# Design review: a minibinder for a Shewanella integrase repeat-containing protein

The target is an integrase repeat-containing protein from an unclassified Shewanella, or possibly one domain of it.

Target sequence: MSKYTTIEAASIAAINLGIKSRAEYNNRYQDDPRLHSTPHSFFRDDWQAFGTWYGFLGNDIPDYYPTIEAASKAAINLGIKSRAEYNNRFQEDPRLHSTPHSFYRDDWQAFGTWYGFLGNNIPDYYPTIEAASKAAINLGIKSQSEYKKRYKEDPRLHSNPHRFYRDDWQAYGTWYGFLG

Starting minibinder: SEEEYQERKREYLEFKRFRFKFAIKLHKFLKRRGLSPEEIMAIITLNAAIFEELQEALFGPELIARVRAEN

Modelled complex:
């Protein structure tokens, strides 16, 4: 009897057996002689699009993240630090695409390639104390204590402006002048 | 050109994802309507065969083979 030739049919067969996990599949696939021992290998061309083990065993597959920003944030939240790690772990979130450089190709270079995608960008902090001060004031920050809690609202604000702008800090008026 | 290929590849992969989302929803619908496992398998098998013909008609065997070769 020939093995299932489409991922849809193989998935239905596994679901009909009541299989709920990869571990259970590995133990029970032989209950249907048409099931493949390694469906992720046999159906490799379709596996990610079908939602990996998540979709194969009957769960709805959500849309991929619609923006590179959302996909990047999700990968960073999983703790993924490198392209190699991404290739091994993207399946932990069914909304992560296996080839984000192709899927988000229009934005890939501008977002910083794999380096930026995985959160390794060097922040583009305000180049002058004046610009940083104006940004902090525009956020309504009134004290050093408040700055320490709120600087992340603007990704161009440095966590330690007294050190980052140290050459100008005293002349600008320290925290008093910085936060006006 | 390479730009044309990448656009067509993106369209193909999106169509394939639609195919698979459709199959998953169809399965749940048929279960809710009380069809037997055998009836569901027959319908899903036909659905997959139709989509495979549509993929070839819309995208062509050369594009599909190239995408498969890239993994």
């Amino acid at each position: 009897m020939s093995k299932y030739t489409t991922i849809e049919a193989a998935s239905i067969a596994a679901i009909n057996l009541g299989i709920k996990s990869r571990a259970e599949y590995n133990n029970r696939y032989q209950d249907d002689p048409r099931l493949h021992s390694t469906p992720h290998s046999f159906f490799r061309d379709d596996w990610q699009a079908f939602g990996t083990w998540y979709g194969f065993l009957g769960n709805d597959i959500p849309d991929y993240y619609p923006t590179i920003e959302a996909a990047s944030k999700a990968a960073i939240n999983l703790g993924i630090k490198s392209r190699a790690e991404y290739n091994n772990r993207f399946q932990e979130d069914p909304r992560l695409h296996s080839t984000p450089h192709s899927f988000y190709r229009d934005d890939w270079q501008a977002f910083g390639t794999w380096y930026g995608f995985l959160g390794n960008n060097i922040p583009d902090y305000y180049p002058t104390i004046e610009a940083a001060s104006k940004a902090a004031i525009n956020l309504g920050i009134k004290s050093q204590s408040e700055y320490k809690k709120r600087y992340k609202e603007d990704p161009r604000l440095h966590s330690n402006p007294h050190r980052f702008y140290r050459d100008d800090w005293q002349a600008y008026g320290t925290w008093y002048g910085f936060l006006g | 050109s390479e730009e044309e290929y990448q656009e067509r590849k993106r369209e193909y992969l999106e169509f394939k994802r639609f195919r698979f989302k459709f199959a998953i929803k169809l399965h749940k619908f048929l279960k809710r309507r009380g069809l037997s496992p055998e009836e569901i398998m027959a319908i899903i098998t036909l659905n997959a065969a139709i989509f495979e013909e549509l993929q070839e008609a819309l995208f062509g065997p050369e594009l599909i083979a190239r995408v498969r070769a890239e993994n």

Every structure and every effect on binding described here is computed, and none has been measured.

## The middle of helix 1 and outlying positions

The first variant, A23R+K31Q, ranks far lower than the starting design, which remains the reference. Binder A23, on helix 1, rests against target E8, while binder K31 has no lasting contact. With both swaps, the binder cannot be placed reliably on the target. Arginine might seem a natural partner for glutamate, but the site may only have room for a small side chain. Crowding is a plausible cause, although A23R is not tested alone.

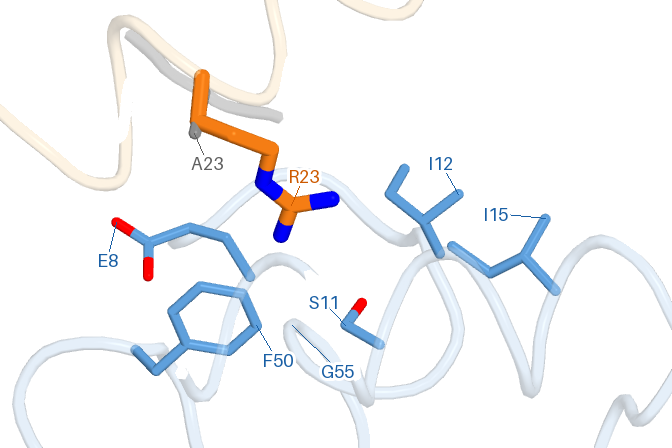
A23R near target E8, S11, I12 and F50, with the old side chain in gray, the new one in orange and target residues in blue. Each close-up shows one of several predicted models, with close polar atoms joined by dashes; the text goes by what most predictions agree on, which may be fewer bonds.

I24A+R68D leaves computed binding about level, and neither swap is kept. Alanine gives up the contact that binder I24 makes with target F50 and I61. On helix 3, binder R68 has a salt bridge to target D45, which aspartate replaces with a meeting of like charges. Both changes look costly, so the result suggests that neither original contact is essential.

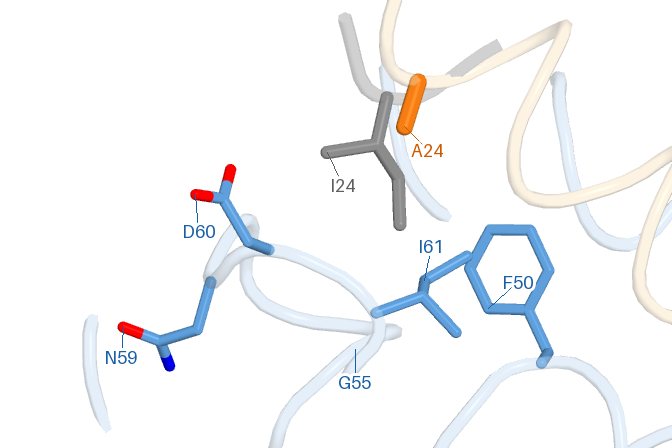
I24A beside target F50, G55 and I61.

Q6E+L13D is predicted to improve binding and becomes the reference. Neither original side chain engages the target consistently. Binder E6 now hydrogen-bonds to target S102, and binder D13 grazes target H97. Binder K9 and R17 also settle against target T99 and A49, respectively. The early turns of helix 1 seem to extend the interface, though the gain cannot be assigned to either swap.

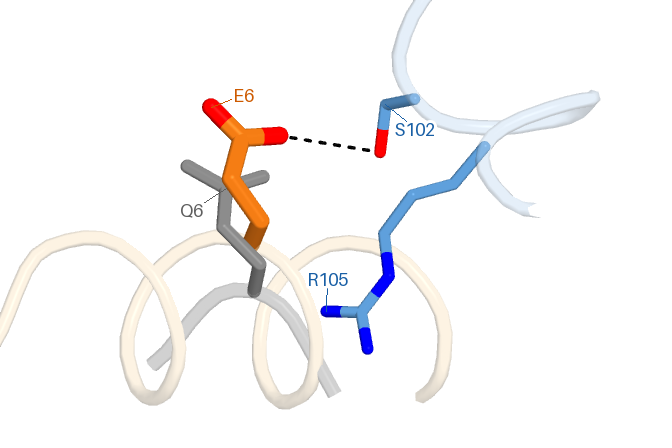
Q6E next to target S102 and R105.

With I24W, the ranking hardly moves, and the reference keeps isoleucine. Tryptophan leaves target I61 to lie against N59 and D60, hydrogen-bonding to the backbone of G58 and N59. Binder R17 and K21 gain backbone hydrogen bonds too, but K21 stops packing against target I61, and binder K28 loses its salt bridge to target D60. The gains and losses may cancel.

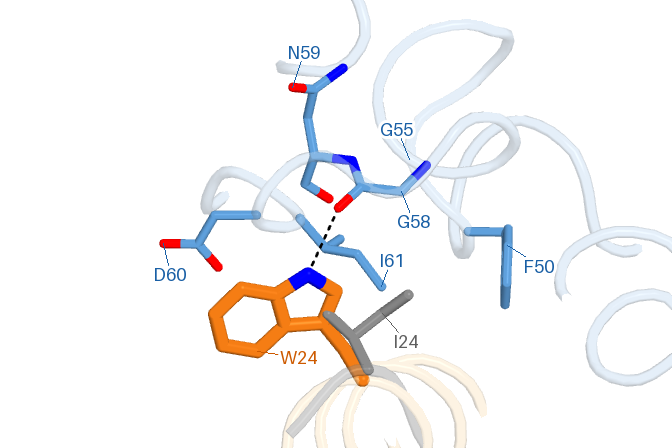
I24W among target G58, N59, D60 and I61.

## Around target E8, D45 and D46

Computed binding goes down with A48K, so the swap is dropped. Binder A48, on helix 2, sits against target T6 and E8. Lysine touches the same residues without forming a salt bridge to the glutamate. Contacts elsewhere shift in both directions and offer no clear explanation. One possibility is that lysine pays for partly burying its charge and gets little in return.

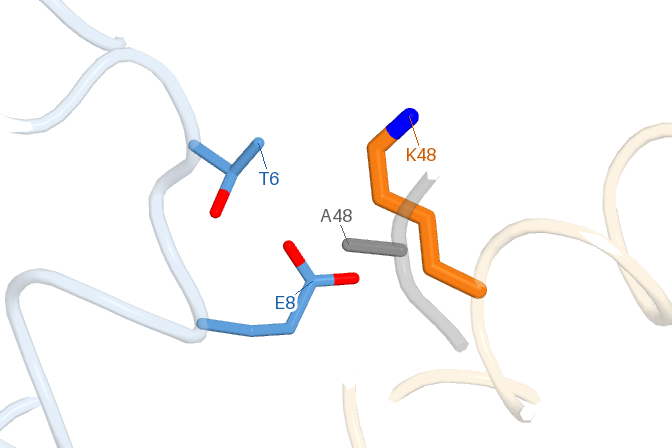
A48K facing target T6 and E8.

K16A+R19N is expected to hurt severely and is not carried forward. In the reference, binder K16 hydrogen-bonds to the backbone of target D45 and forms a salt bridge with D46, while binder R19 pairs with target E8. Without these positive charges, no dependable bound arrangement emerges. This acidic surface appears to need basic partners, though the variant does not separate the two losses.

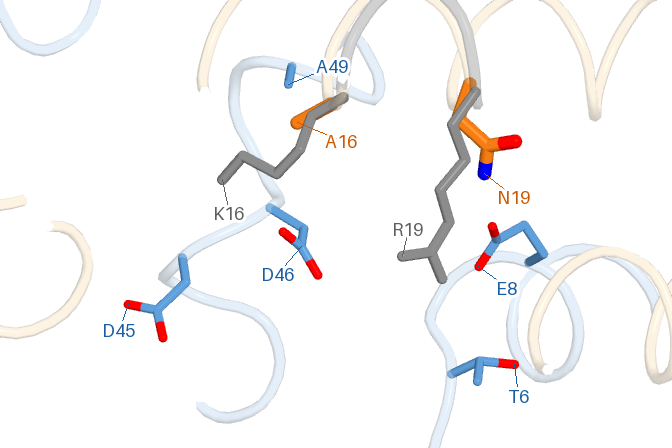
K16A+R19N laid onto the reference's pose, near target E8, D45 and D46.

A48H ranks alongside the reference, and alanine stays. Histidine preserves the contact with target T6 and E8 and adds a hydrogen bond to E8, while binder M41 loses touch with target A13. Since a ring fits here, size alone is unlikely to explain the lysine result. Histidine may be easier to accommodate because it can remain neutral and finds a polar partner.

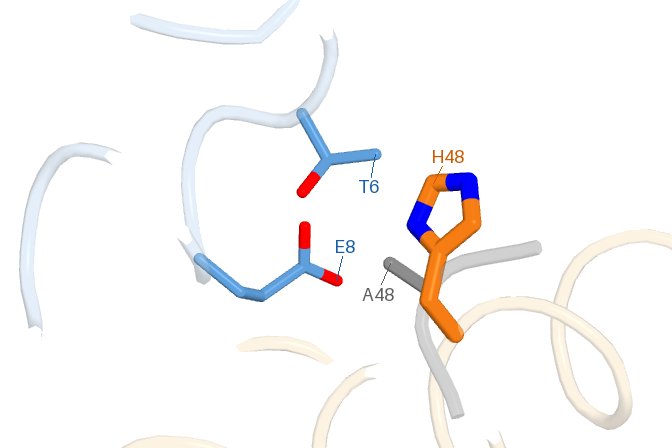
A48H beside target T6 and E8.

K16E+P37A+N71F is predicted to impair binding and is set aside. Glutamate at binder position 16 loses lysine's bonds to target D45 and D46, touches A49 and brings a negative charge close to D46. Binder position 37 only brushes target N16, as proline or alanine. At the binder's C-terminus, phenylalanine trades hydrogen bonds with target R44 and D45 for simple contact with D45. The charge reversal is a likely contributor, but the terminal swap may share the cost.

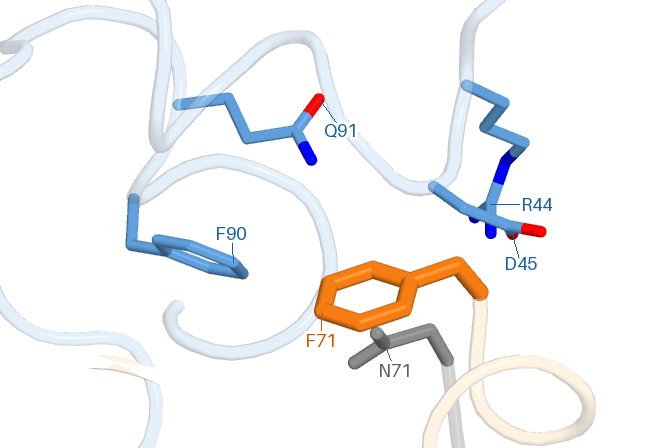
N71F near target R44, D45, F90 and Q91.

## Along the binding face of helix 1

K9P+R10G+K16Y sends computed binding sharply down, leaving the reference in place. Proline removes the contact between binder K9 and target T99, and glycine removes the positive charge that binder R10 holds near target R105. Tyrosine at position 16 lies against target D46 and A49 and hydrogen-bonds to D46, but cannot replace the salt bridge. Adjacent proline and glycine also tend to destabilize a helix, so both folding and charge pairing may suffer.

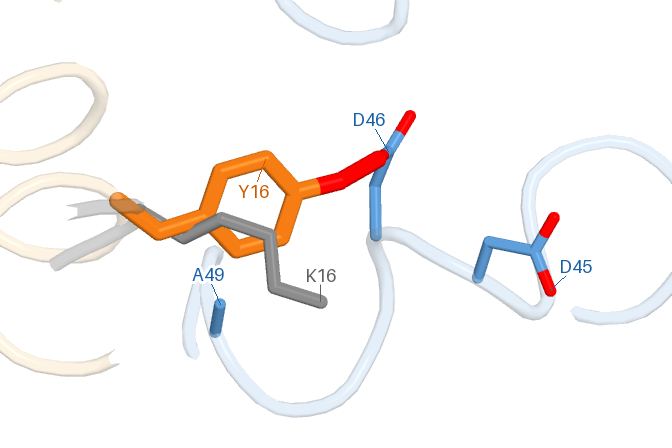
K16Y with target D45, D46 and A49.

F20V+K21H+K28E ranks far below the reference and is discarded. Binder F20 nestles among target I7, E8, D46, A49 and F50, while binder K21 and K28 form salt bridges with target D63 and D60, respectively. The variant has no trustworthy placement from which to read new contacts. Valine probably underfills the phenylalanine site, histidine is usually uncharged, and glutamate could repel D60. Any of these might contribute.

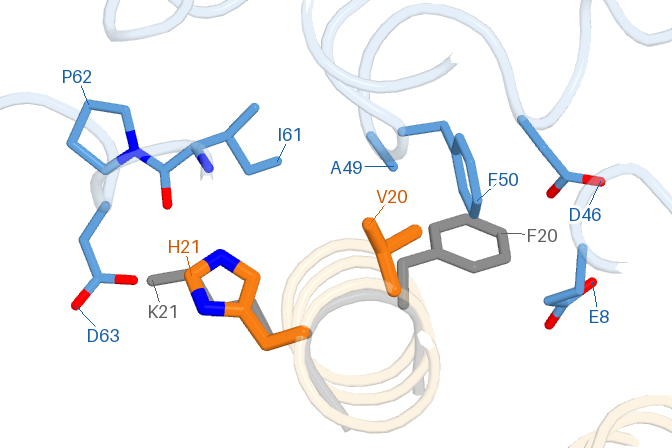
F20V+K21H near target E8, D46, F50, I61 and D63.

A large predicted loss follows E6W+K21V+A48K, and none of the swaps is kept. Tryptophan leans on target S102 and R105 but lacks the hydrogen bond that binder E6 makes to S102. Valine at position 21 still touches target I61 but forfeits the salt bridge to D63. Binder K48 again meets target T6 and E8. A48K alone carries a smaller penalty, which suggests that the lost polar contacts add to the damage.

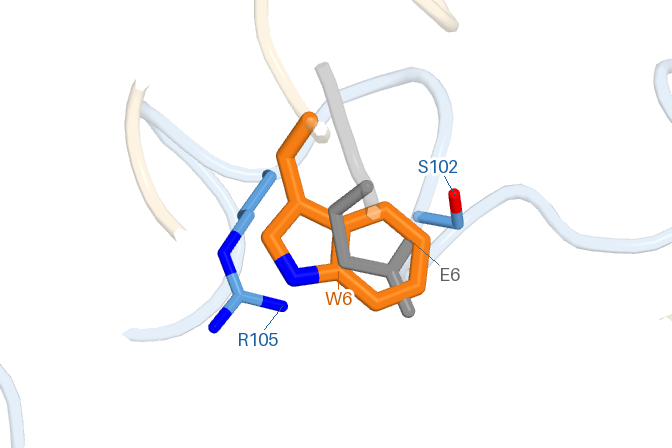
E6W beside target S102 and R105.

F20E alone is expected to hurt binding greatly, so phenylalanine stays. The binder no longer finds a convincing position on the target. The swap removes a ring from the nonpolar surface of target I7, A49 and F50, and would put a carboxylate near target E8 and D46. Lost hydrophobic contact and charge repulsion are both plausible causes, and this single swap marks binder position 20 as an anchor.

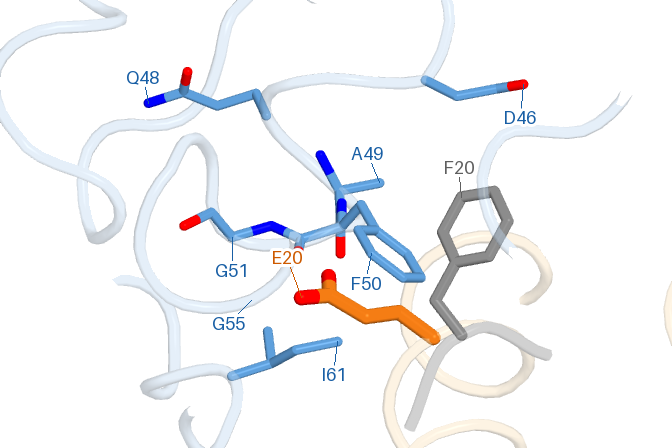
F20E laid onto the reference's pose, among target D46, A49, F50 and I61.

For F20Y+I24M+M41L, predicted binding is essentially unchanged, and the reference stands. Tyrosine retains the contacts of binder F20 and adds a hydrogen bond to target D46. Methionine at position 24 reaches target F50, G55 and I61. On helix 2, leucine at position 41 still covers target Y4, A9 and I12, but not A13. The result fits a preference for an aromatic ring at position 20, with some latitude at the other two sites.

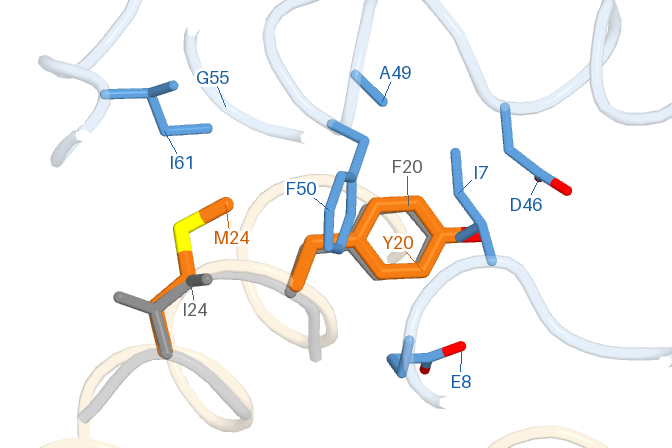
F20Y+I24M among target I7, D46, F50, G55 and I61.

## The target's loops from D45 to Y64 and the surface near S102

K21R+P37L+N71E makes no appreciable difference to the ranking and is not adopted. Arginine keeps binder K21's contact with target I61 and its salt bridge to D63, adding hydrogen bonds to the backbone of I61 and P62. Leucine at position 37 meets target N16 more fully than proline does. Glutamate at the binder's end loses the hydrogen bonds to target R44 and D45 and sets a like charge beside D45, which may offset the gains.

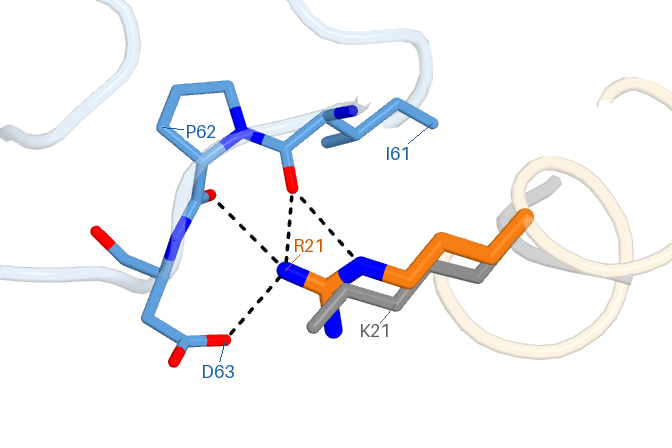
K21R alongside target I61, P62 and D63.

K16S ranks lower, and lysine is retained. The short serine only skims target A49, losing both the backbone hydrogen bond to D45 and the salt bridge to D46. This variant isolates position 16, and it agrees with the combinations that put alanine, glutamate or tyrosine there. Lysine's reach and positive charge appear to suit this acidic loop.

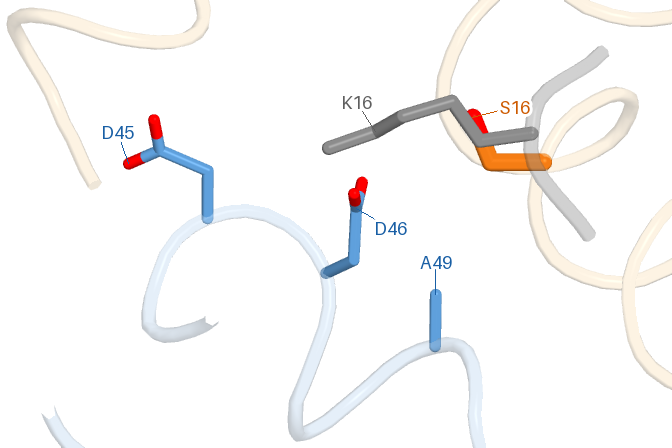
K16S near target D45, D46 and A49.

Computed binding goes up with I24R, and this variant becomes the reference. Where isoleucine simply touches target I61, arginine lies along G58 and hydrogen-bonds to S11 and to the backbone of G55 and N59. Binder R17 also gains contacts with target Q48, A49 and I61. Variants carrying alanine, tryptophan or methionine at position 24 all rank level, so bulk seems to matter little. The likely advantage is a long, flexible hydrogen-bond donor that reaches the target backbone and, unlike tryptophan, leaves binder K28 paired with target D60.

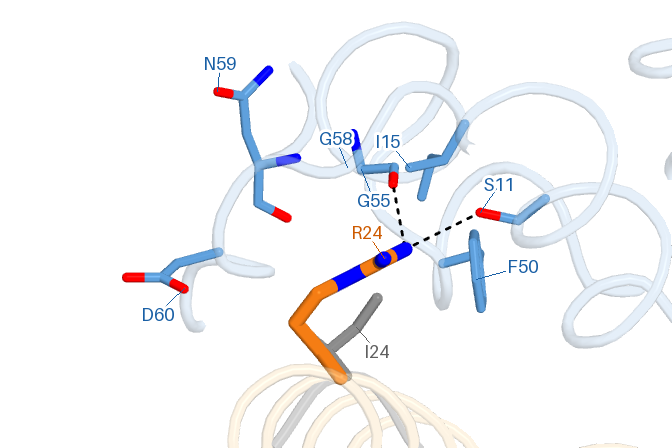
I24R among target S11, G55, G58 and N59.

R10N+R17K+F18M is expected to help, and all three swaps are kept. Binder R10, which by now rests on target F103, gives way to an asparagine that hydrogen-bonds to the backbone of target S102. Lysine at position 17 keeps the backbone bonds to target A49 and P62 and the packing against A49 and Y64. It sheds arginine's bonds to Q48, P94 and Y64, along with its contact with I61. Position 18 makes no consistent contact before or after. Elsewhere, binder K9 gains a hydrogen bond to target T99, and binder F20 and R24 close onto target I61. Helix 1 may sit better overall, but no single swap can be credited.

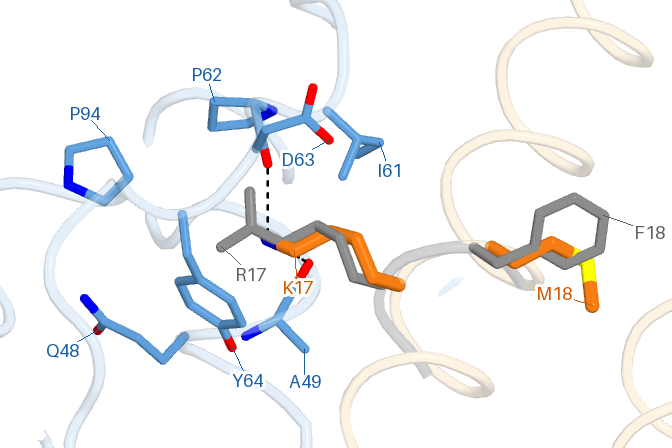
R17K+F18M near target A49, I61, P62 and Y64.

## The interface as a whole

The best design is this last reference, Q6E+R10N+L13D+R17K+F18M+I24R. It ranks far higher than the start, and its interface is predicted with confidence.

Final minibinder: SEEEYEERKNEYDEFKKMRFKFARKLHKFLKRRGLSPEEIMAIITLNAAIFEELQEALFGPELIARVRAEN

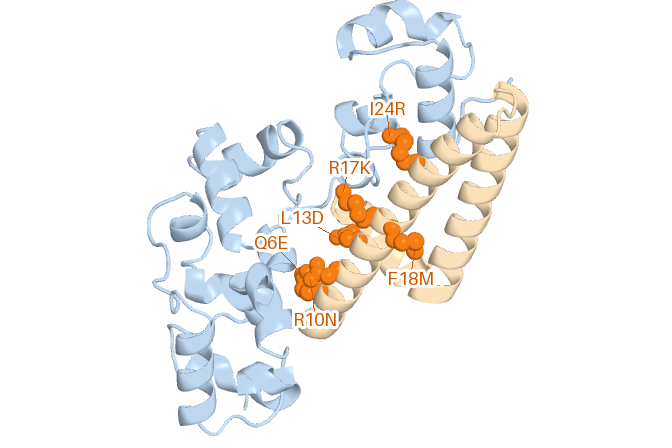
The whole final complex, with the target in pale blue, the binder in pale orange and side chains that differ from the start as orange spheres.

The predictions favor a binder whose first helix presents an aromatic anchor surrounded by basic side chains. Single swaps give the firmest evidence, supporting phenylalanine at binder position 20 against target I7, A49 and F50, lysine at 16 for target D45 and D46, and arginine at 24 for target S11 and the backbone of G55 and N59. Tyrosine at 20 also appears acceptable. Binder R19, K21 and K28 pair with target E8, D63 and D60 and look worth keeping, though they are only changed in combinations.

Near target H97, T99 and S102, the predictions favor polar side chains, with binder E6, K9, N10 and D13 all forming hydrogen bonds. Binder H27, M41 and I44 supply packing around target I12. Alanine suits positions 23 and 48, histidine is tolerated at 48, and the contacts of binder R68 and N71 seem more negotiable.

The swaps to avoid, on these predictions, are an acid at position 20, lysine at 48 and loss of the positive charge at 16. Combined swaps also argue against a bulky residue at 23, a small one at 20, and proline or glycine in the early turns of helix 1.